The starting design is a 119-residue nanobody that sits against holo-[acyl-carrier-protein] synthase from Bacillota, mostly through its CDR2 loop. Every structure and binding effect described here is a computational prediction, not a measurement.

The target: MRIACGADIVENKRISDAVSRSDRFLEKNFTPGEIKYCRSKKTLMNQSLAARFAAKEAVSKALGTGFCATVQPIHIEVINDEKGKPHILLNEQLKARFPDIMDISVSLSHCKEYSVAYAVITFKEEQDGSHILSYG

The starting nanobody: EVQLVESGGGLVQPGGSLRLSCAASGFTFDDYWMSWVRQAPGKGLEWVSYIDQFGIKDNYADSVKGRFTISRDNSKNTLYLQMNSLRAEDTASYYCARSEGEGGPFDVWGQGTLVTVSS

Co-folded model of the target and the binder:
Amino acid sequence: MRIACGADIVENKRISDAVSRSDRFLEKNFTPGEIKYCRSKKTLMNQSLAARFAAKEAVSKALGTGFCATVQPIHIEVINDEKGKPHILLNEQLKARFPDIMDISVSLSHCKEYSVAYAVITFKEEQDGSHILSYG
Amino acid sequence: EVQLVESGGGLVQPGGSLRLSCAASGFTFDDYWMSWVRQAPGKGLEWVSYIDQFGIKDNYADSVKGRFTISRDNSKNTLYLQMNSLRAEDTASYYCARSEGEGGPFDVWGQGTLVTVSS
């Protein structure tokens, strides 16, 4: 079993400013479910968005990629269970790229000005190095 | 073809303002960090500011902090530099540059736009 981690901190105002400046920022970076959830937080919507953005970036760092052409915020969905605990869902393309992921755990926290996220990913033990994932 | 084209330079008096633009084409603008870099006459390159691919994280050289603001509009594939309280030492050719990560390396450059601050 291999373990990787990532962390990120985001200034809440930078997220609210991005939402204000760009008609498409929400749609490009957040799933419809995430947007619906964050809007349900009313006055805390931007804080909730910032925490999720930090979580997405923390996960991307734990994957070893960061955000790049093939790993984007929209591909990493933060969902909340009935108790409000956050969970990560990767889209189908990322799941196919990282088939050895066993589990992804995240923790989010924030204050008035900042949101922080930590991500821990556990992977199955490394296979023979000659076994390479193919494009297809 | 991958291109960055700066505009908005010119002659301005000290204390004045200018807004530079950098139009990107031939690549997915949203995938890249962008920077402004300047070169004063007869001097080397000086990094001015960067901004991440989302417009969320940015930073500035100490010499311009509080006076310059970097921004981007990903719907228009355009990077901006708002320059306020301009000083004679801000006189330079201003270049926009693309990178895959924070602070470089820069793999695509514009041709530059000249800013002259003179009374």

Residues are numbered sequentially along each chain, not by an antibody scheme. The binder's Phe54 rests on target Phe53, Phe67 and Pro73, and its Ile56 nestles among target Arg14, Ile15, Phe25 and Phe53. Salt bridges link binder Asp30 to target Lys28, binder Asp58 to target Arg14, and binder Lys57 to target Asp8 and Glu57. Each step edits the best binder so far, called the reference.

Does Q53E/G55W/I56Q/K57N compromise binding? Yes, predicted binding is compromised. The variant has no reliable pose, so any explanation is an inference. Glutamine probably suits the greasy patch around binder Ile56 poorly, and asparagine lacks the charge that pairs binder Lys57 with the target's acids.

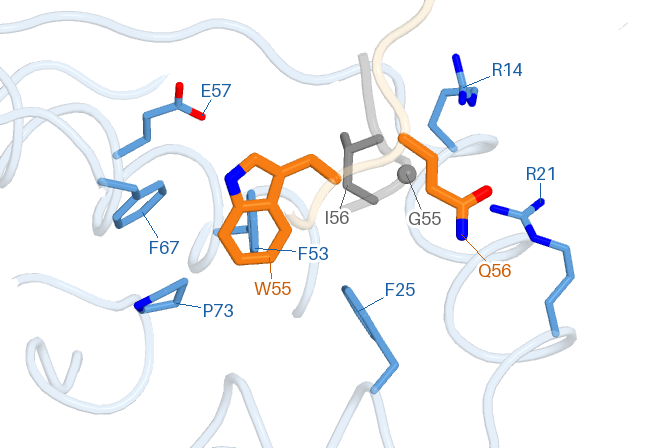
G55W and I56Q, laid onto the earlier pose near target Arg14, Phe25 and Phe53, with old side chains gray, new ones orange and target residues blue. Here and below, any dashes link polar atoms that lie close in one sampled model; the text goes by what most predictions agree on, which may be fewer bonds.

Does D52S/Q53I/K57R/G101S bring stronger binding than the reference? No, modelled binding weakens, and the binder's placement becomes uncertain. Of the binder residues replaced, only Lys57 has substantial contacts. Arginine keeps its charge but may fit less neatly against target Asp8 and Glu57.

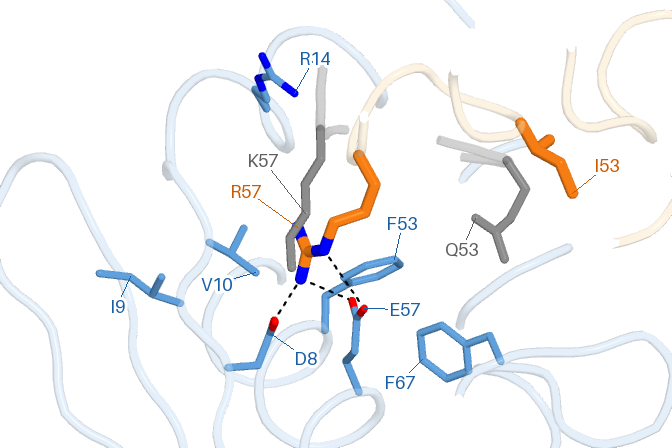
K57R and Q53I, with target Asp8, Glu57 and Phe67.

Does F54Y/G55L reduce the binder's hold on the target? No, the predicted hold becomes firmer, and this is the new reference. The pose shifts: binder Tyr54 leaves the old phenylalanine's site for target Phe25 and Asn29, hydrogen bonding to Asn29 and, through its backbone, to target Arg21. Binder position 55 trades a backbone hydrogen bond with target Arg14 for leucine packing against Arg21.

Elsewhere, binder Ile56 reaches target Ala18, while binder Glu100 in CDR3 meets target Ala69 and makes a backbone hydrogen bond to Gln72. The gain may come from this broader footprint.

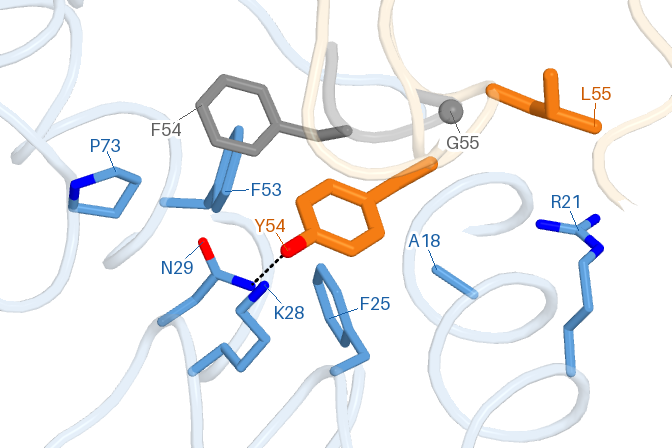
F54Y and G55L, with target Arg21, Phe25 and Asn29.

Is Q53N/Y54F an upgrade? Yes, a predicted upgrade, and both edits carry forward. Without the hydroxyl, binder Phe54 gives up target Asn29 and lies against Arg24, Phe25 and Lys28, whose ring and long hydrocarbon stems plausibly suit it. Binder Asn53 only grazes target Lys28, and binder Ile56 lets go of target Ala18.

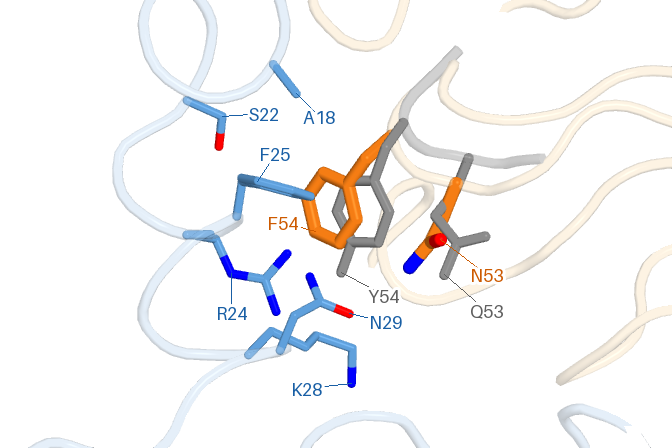
Y54F and Q53N, with target Arg24, Phe25 and Lys28.

Is binding increased, decreased or unchanged by T28D/D30N/N53H/E100Q? Decreased, in the prediction. Binder Gln100 keeps the glutamate's contacts, and binder positions 28 and 53 lose only faint ones. The likelier cost is at binder position 30, where neutral asparagine cannot keep the salt bridge that Asp30 now makes with target Arg24.

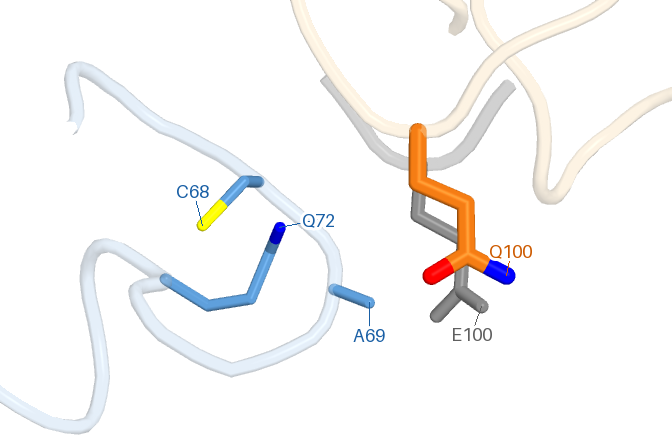
E100Q, with target Cys68, Ala69 and Gln72.

Does the L55Y/G101Q variant bind less or more avidly than the reference? Less avidly, as modelled. Binder Tyr55 leans on target Arg21 and makes a backbone hydrogen bond to Arg14, and binder Gln101 meets target Cys68. But binder Glu100 loses target Ala69 and Gln72, suggesting that the neighbouring glycine helps CDR3 lie against this loop.

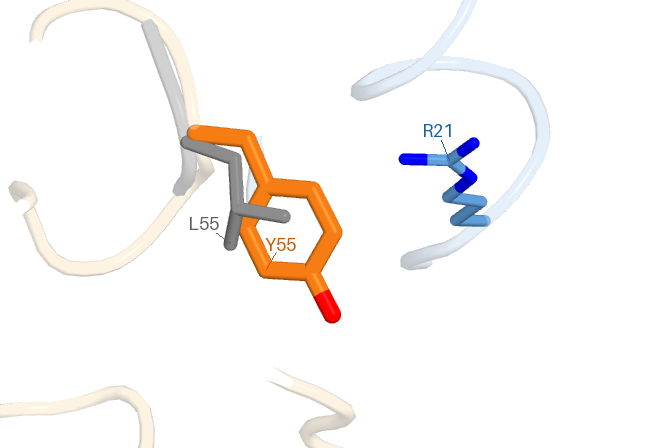
L55Y, with target Arg21.

Does D31E/F54I/L55E/K57N compromise binding? Yes, predicted binding suffers badly, and no clear pose emerges. In the reference, binder Asp31 forms salt bridges with target Arg24 and Lys28. Lengthening it while removing the binder's Phe54 ring and Lys57 charge probably disturbs several anchors at once.

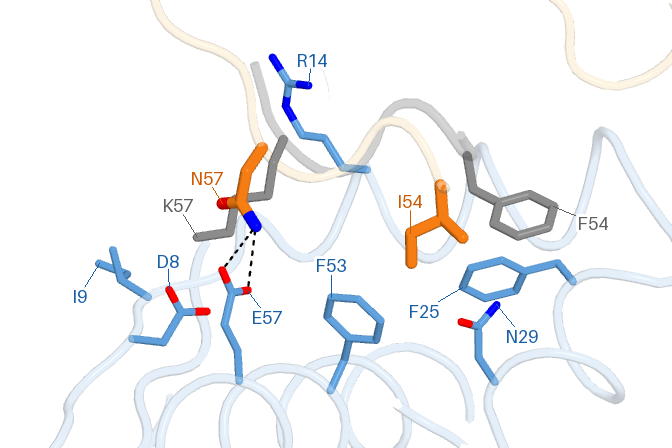
F54I and K57N, with target Asp8, Phe25 and Glu57.

Does T28S/G101N bring stronger binding? No, computed binding weakens sharply, with no dependable pose. Binder Thr28 only brushes target Arg24, as binder Gly101 does target Phe67 and Cys68, so the contacts don't explain the size of the drop. CDR3 may need glycine's backbone freedom.

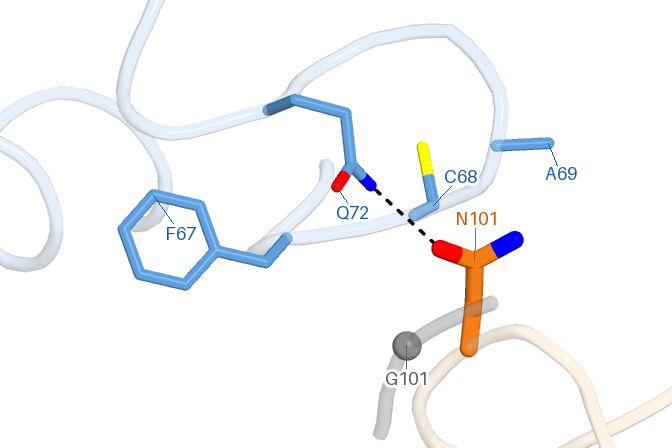
G101N, with target Phe67, Cys68 and Ala69.

Does F54V/I56Y/K57R/D58S loosen the hold? Yes, the predicted hold is greatly reduced, and the pose is unresolved. Valine offers less surface than the binder's Phe54, tyrosine may crowd the site of its Ile56, and serine cannot replace the salt bridge from its Asp58 to target Arg14.

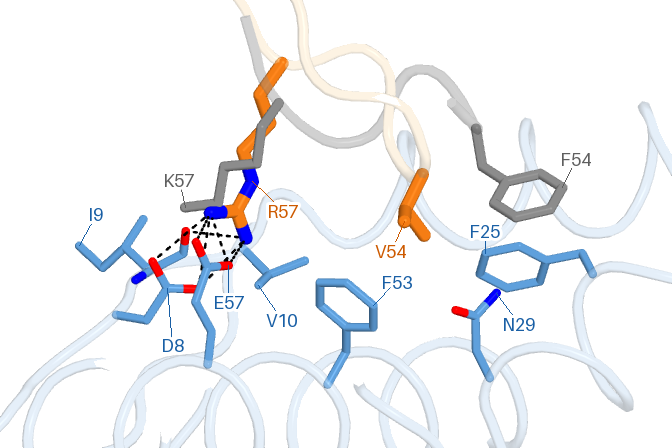
F54V and K57R, with target Asp8, Phe25 and Glu57.

Is D31L/L55I an upgrade? No, it is a large predicted downgrade. Binder position 31 loses its salt bridges to target Arg24 and Lys28, and in a shifted pose the leucine lands on target Ala69. Binder Ile55 packs against target Arg21, binder Asp30 switches from target Arg24 to Lys28, and binder Phe54 leaves that basic pair for target Asn29 and Phe53. The binder's Asp31 seems to help keep the interface aligned.

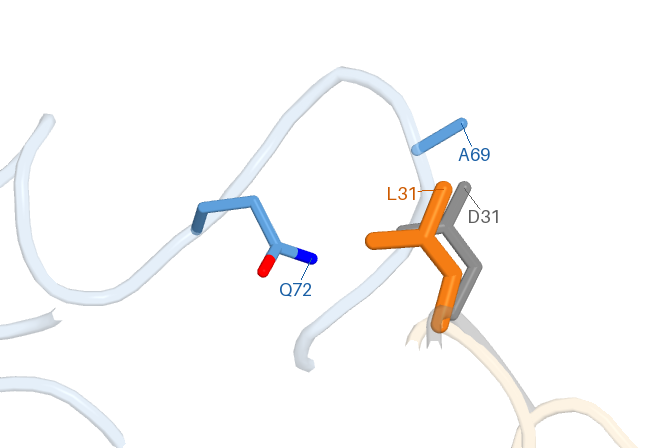
D31L near target Ala69 and Gln72, with the old binder laid onto the new pose.

Does T28W/W33Y/D52S/E100L leave binding increased, decreased or unchanged? Predicted binding is increased, making this the reference. Binder Leu100 keeps the contact with target Ala69 and the backbone hydrogen bond to Gln72, and adds packing against Cys68. A nonpolar side chain plausibly suits that loop, though no edit can be credited alone.

Binder Tyr33 touches target Phe67 less than tryptophan does, and binder Trp28 and Ser52 make no lasting contact. Meanwhile, binder Phe54 gains target Ser22, and target Arg14 exchanges packing with binder Ile56 for a backbone hydrogen bond with binder Leu55.

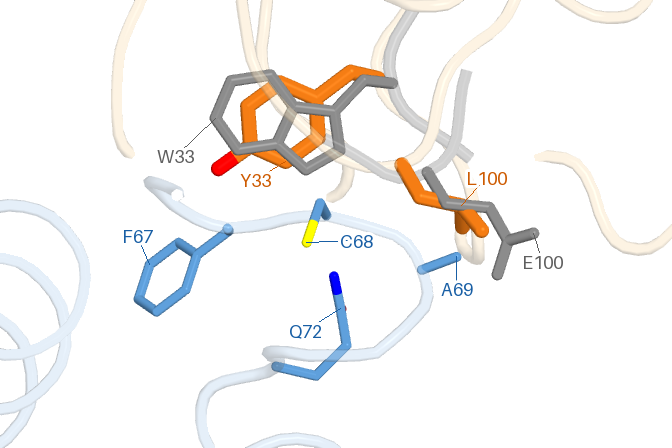
E100L and W33Y, with target Phe67, Cys68, Ala69 and Gln72.

Does the F54G/L100F variant bind less or more avidly? Far less avidly, by prediction. Binder Gly54 makes a backbone hydrogen bond to target Arg21, but the ring's packing against target Ser22, Arg24, Phe25 and Lys28 vanishes, probably the main cost. Binder Phe100 packs against target Gln72 instead of hydrogen bonding to it. Target Arg24 gains binder Trp28 but loses its bridge to binder Asp30.

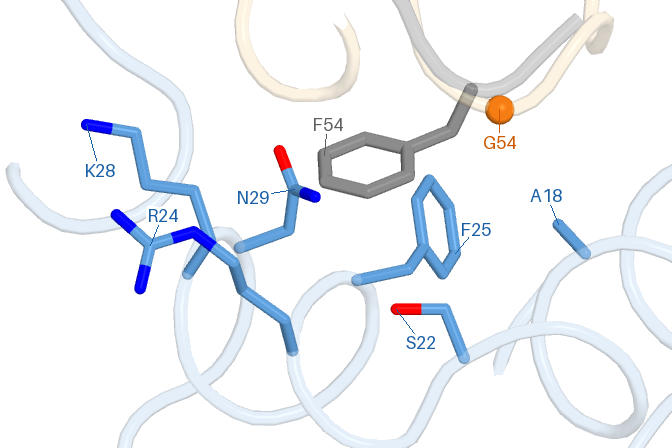
F54G, with target Ser22, Arg24, Phe25 and Lys28.

Does K57R/D58Y compromise binding? Yes, modelled binding is weaker. Binder Arg57 keeps the bridges to target Asp8 and Glu57 and adds a hydrogen bond to the backbone of target Ile9. Binder Tyr58 hydrogen bonds to target Arg14 and rests against it, which may not make up for the aspartate's lost salt bridge.

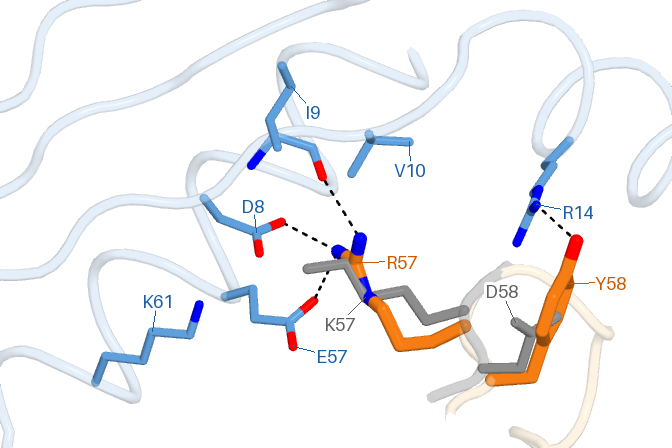
K57R and D58Y, with target Asp8, Ile9, Arg14 and Glu57.

Does F54W/I56A bring stronger binding than the reference? No, binding is predicted to weaken. Binder Trp54 retains most of the phenylalanine's packing. Binder Ala56 keeps its backbone hydrogen bond to target Arg14 but seems too short to reach Ile15, Phe25 and Phe53. Binder Leu55 moves against target Arg14 and Ile15, yet the binder's Asp30 and Asp58 both lose their salt bridges.

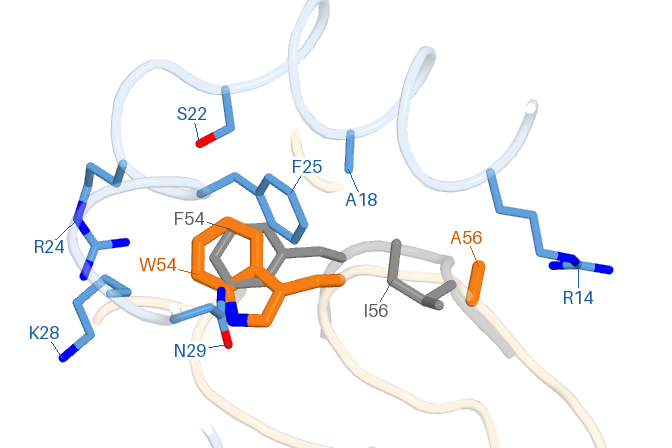
F54W and I56A, with target Arg14, Arg24, Phe25 and Lys28.

Does D31A/F54L/L100A/G101A reduce the hold? Yes, the computed hold is much reduced, with no trustworthy pose. The binder loses the acid and the ring that face target Arg24 and Lys28, along with the leucine on target Cys68 and Ala69. Any of these, or the lost glycine, could contribute.

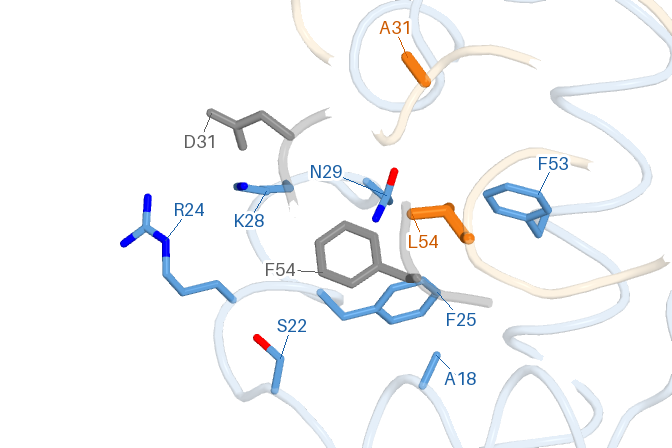
F54L and D31A, with target Arg24, Phe25 and Lys28.

Is D30E/Y33R/L55R/K57H an upgrade? No, it is a steep predicted downgrade, and the binder cannot be placed reliably. Mostly neutral histidine is probably a poor substitute for binder Lys57 beside target Asp8 and Glu57, and binder Arg55 may be repelled by target Arg14 and Arg21.

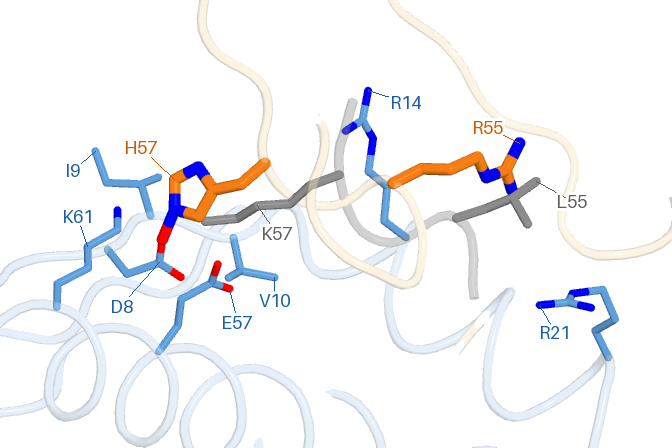
K57H and L55R, with target Asp8, Arg14, Arg21 and Glu57.

The best design overall carries T28W/W33Y/D52S/Q53N/G55L/E100L. It is predicted to bind far better than the start, with a confidently modelled interface.

Its sequence: EVQLVESGGGLVQPGGSLRLSCAASGFWFDDYYMSWVRQAPGKGLEWVSYISNFLIKDNYADSVKGRFTISRDNSKNTLYLQMNSLRAEDTASYYCARSLGEGGPFDVWGQGTLVTVSS

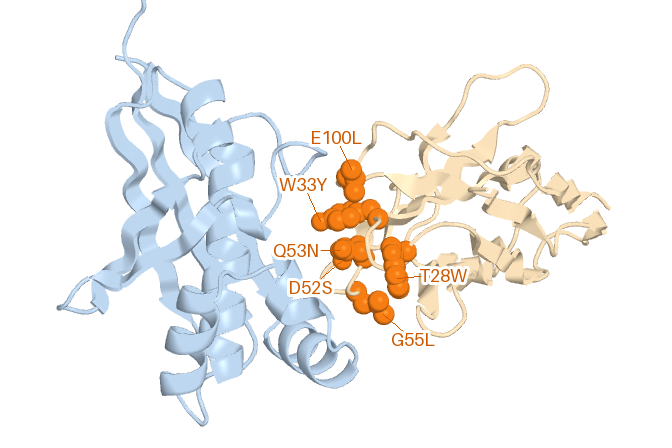
The final complex, with the target pale blue, the binder pale orange and side chains that differ from the start as orange spheres.

So what does this target want? Because the edits always come in groups, each preference is an inference. The predictions favor a hydrophobic centre, with an aromatic ring at binder position 54, phenylalanine in the best design, against the target helix around Phe25. Beside it, binder Ile56 fits against target Ile15, Phe25 and Phe53. Around that centre they favor matched charges: binder Asp30 and Asp31 toward the target's Arg24 and Lys28 patch, binder Asp58 toward target Arg14, and binder Lys57 toward target Asp8 and Glu57. Leucine suits binder position 55 near target Arg14, and binder position 100 on target Cys68 and Ala69.

The predictions disfavor designs that strip the ring from binder position 54, make the binder's Ile56 smaller, bulkier or polar, or replace its Gly101. The same goes for changing the binder's salt-bridging residues, where even swaps that keep the charge appear only in variants predicted to bind worse.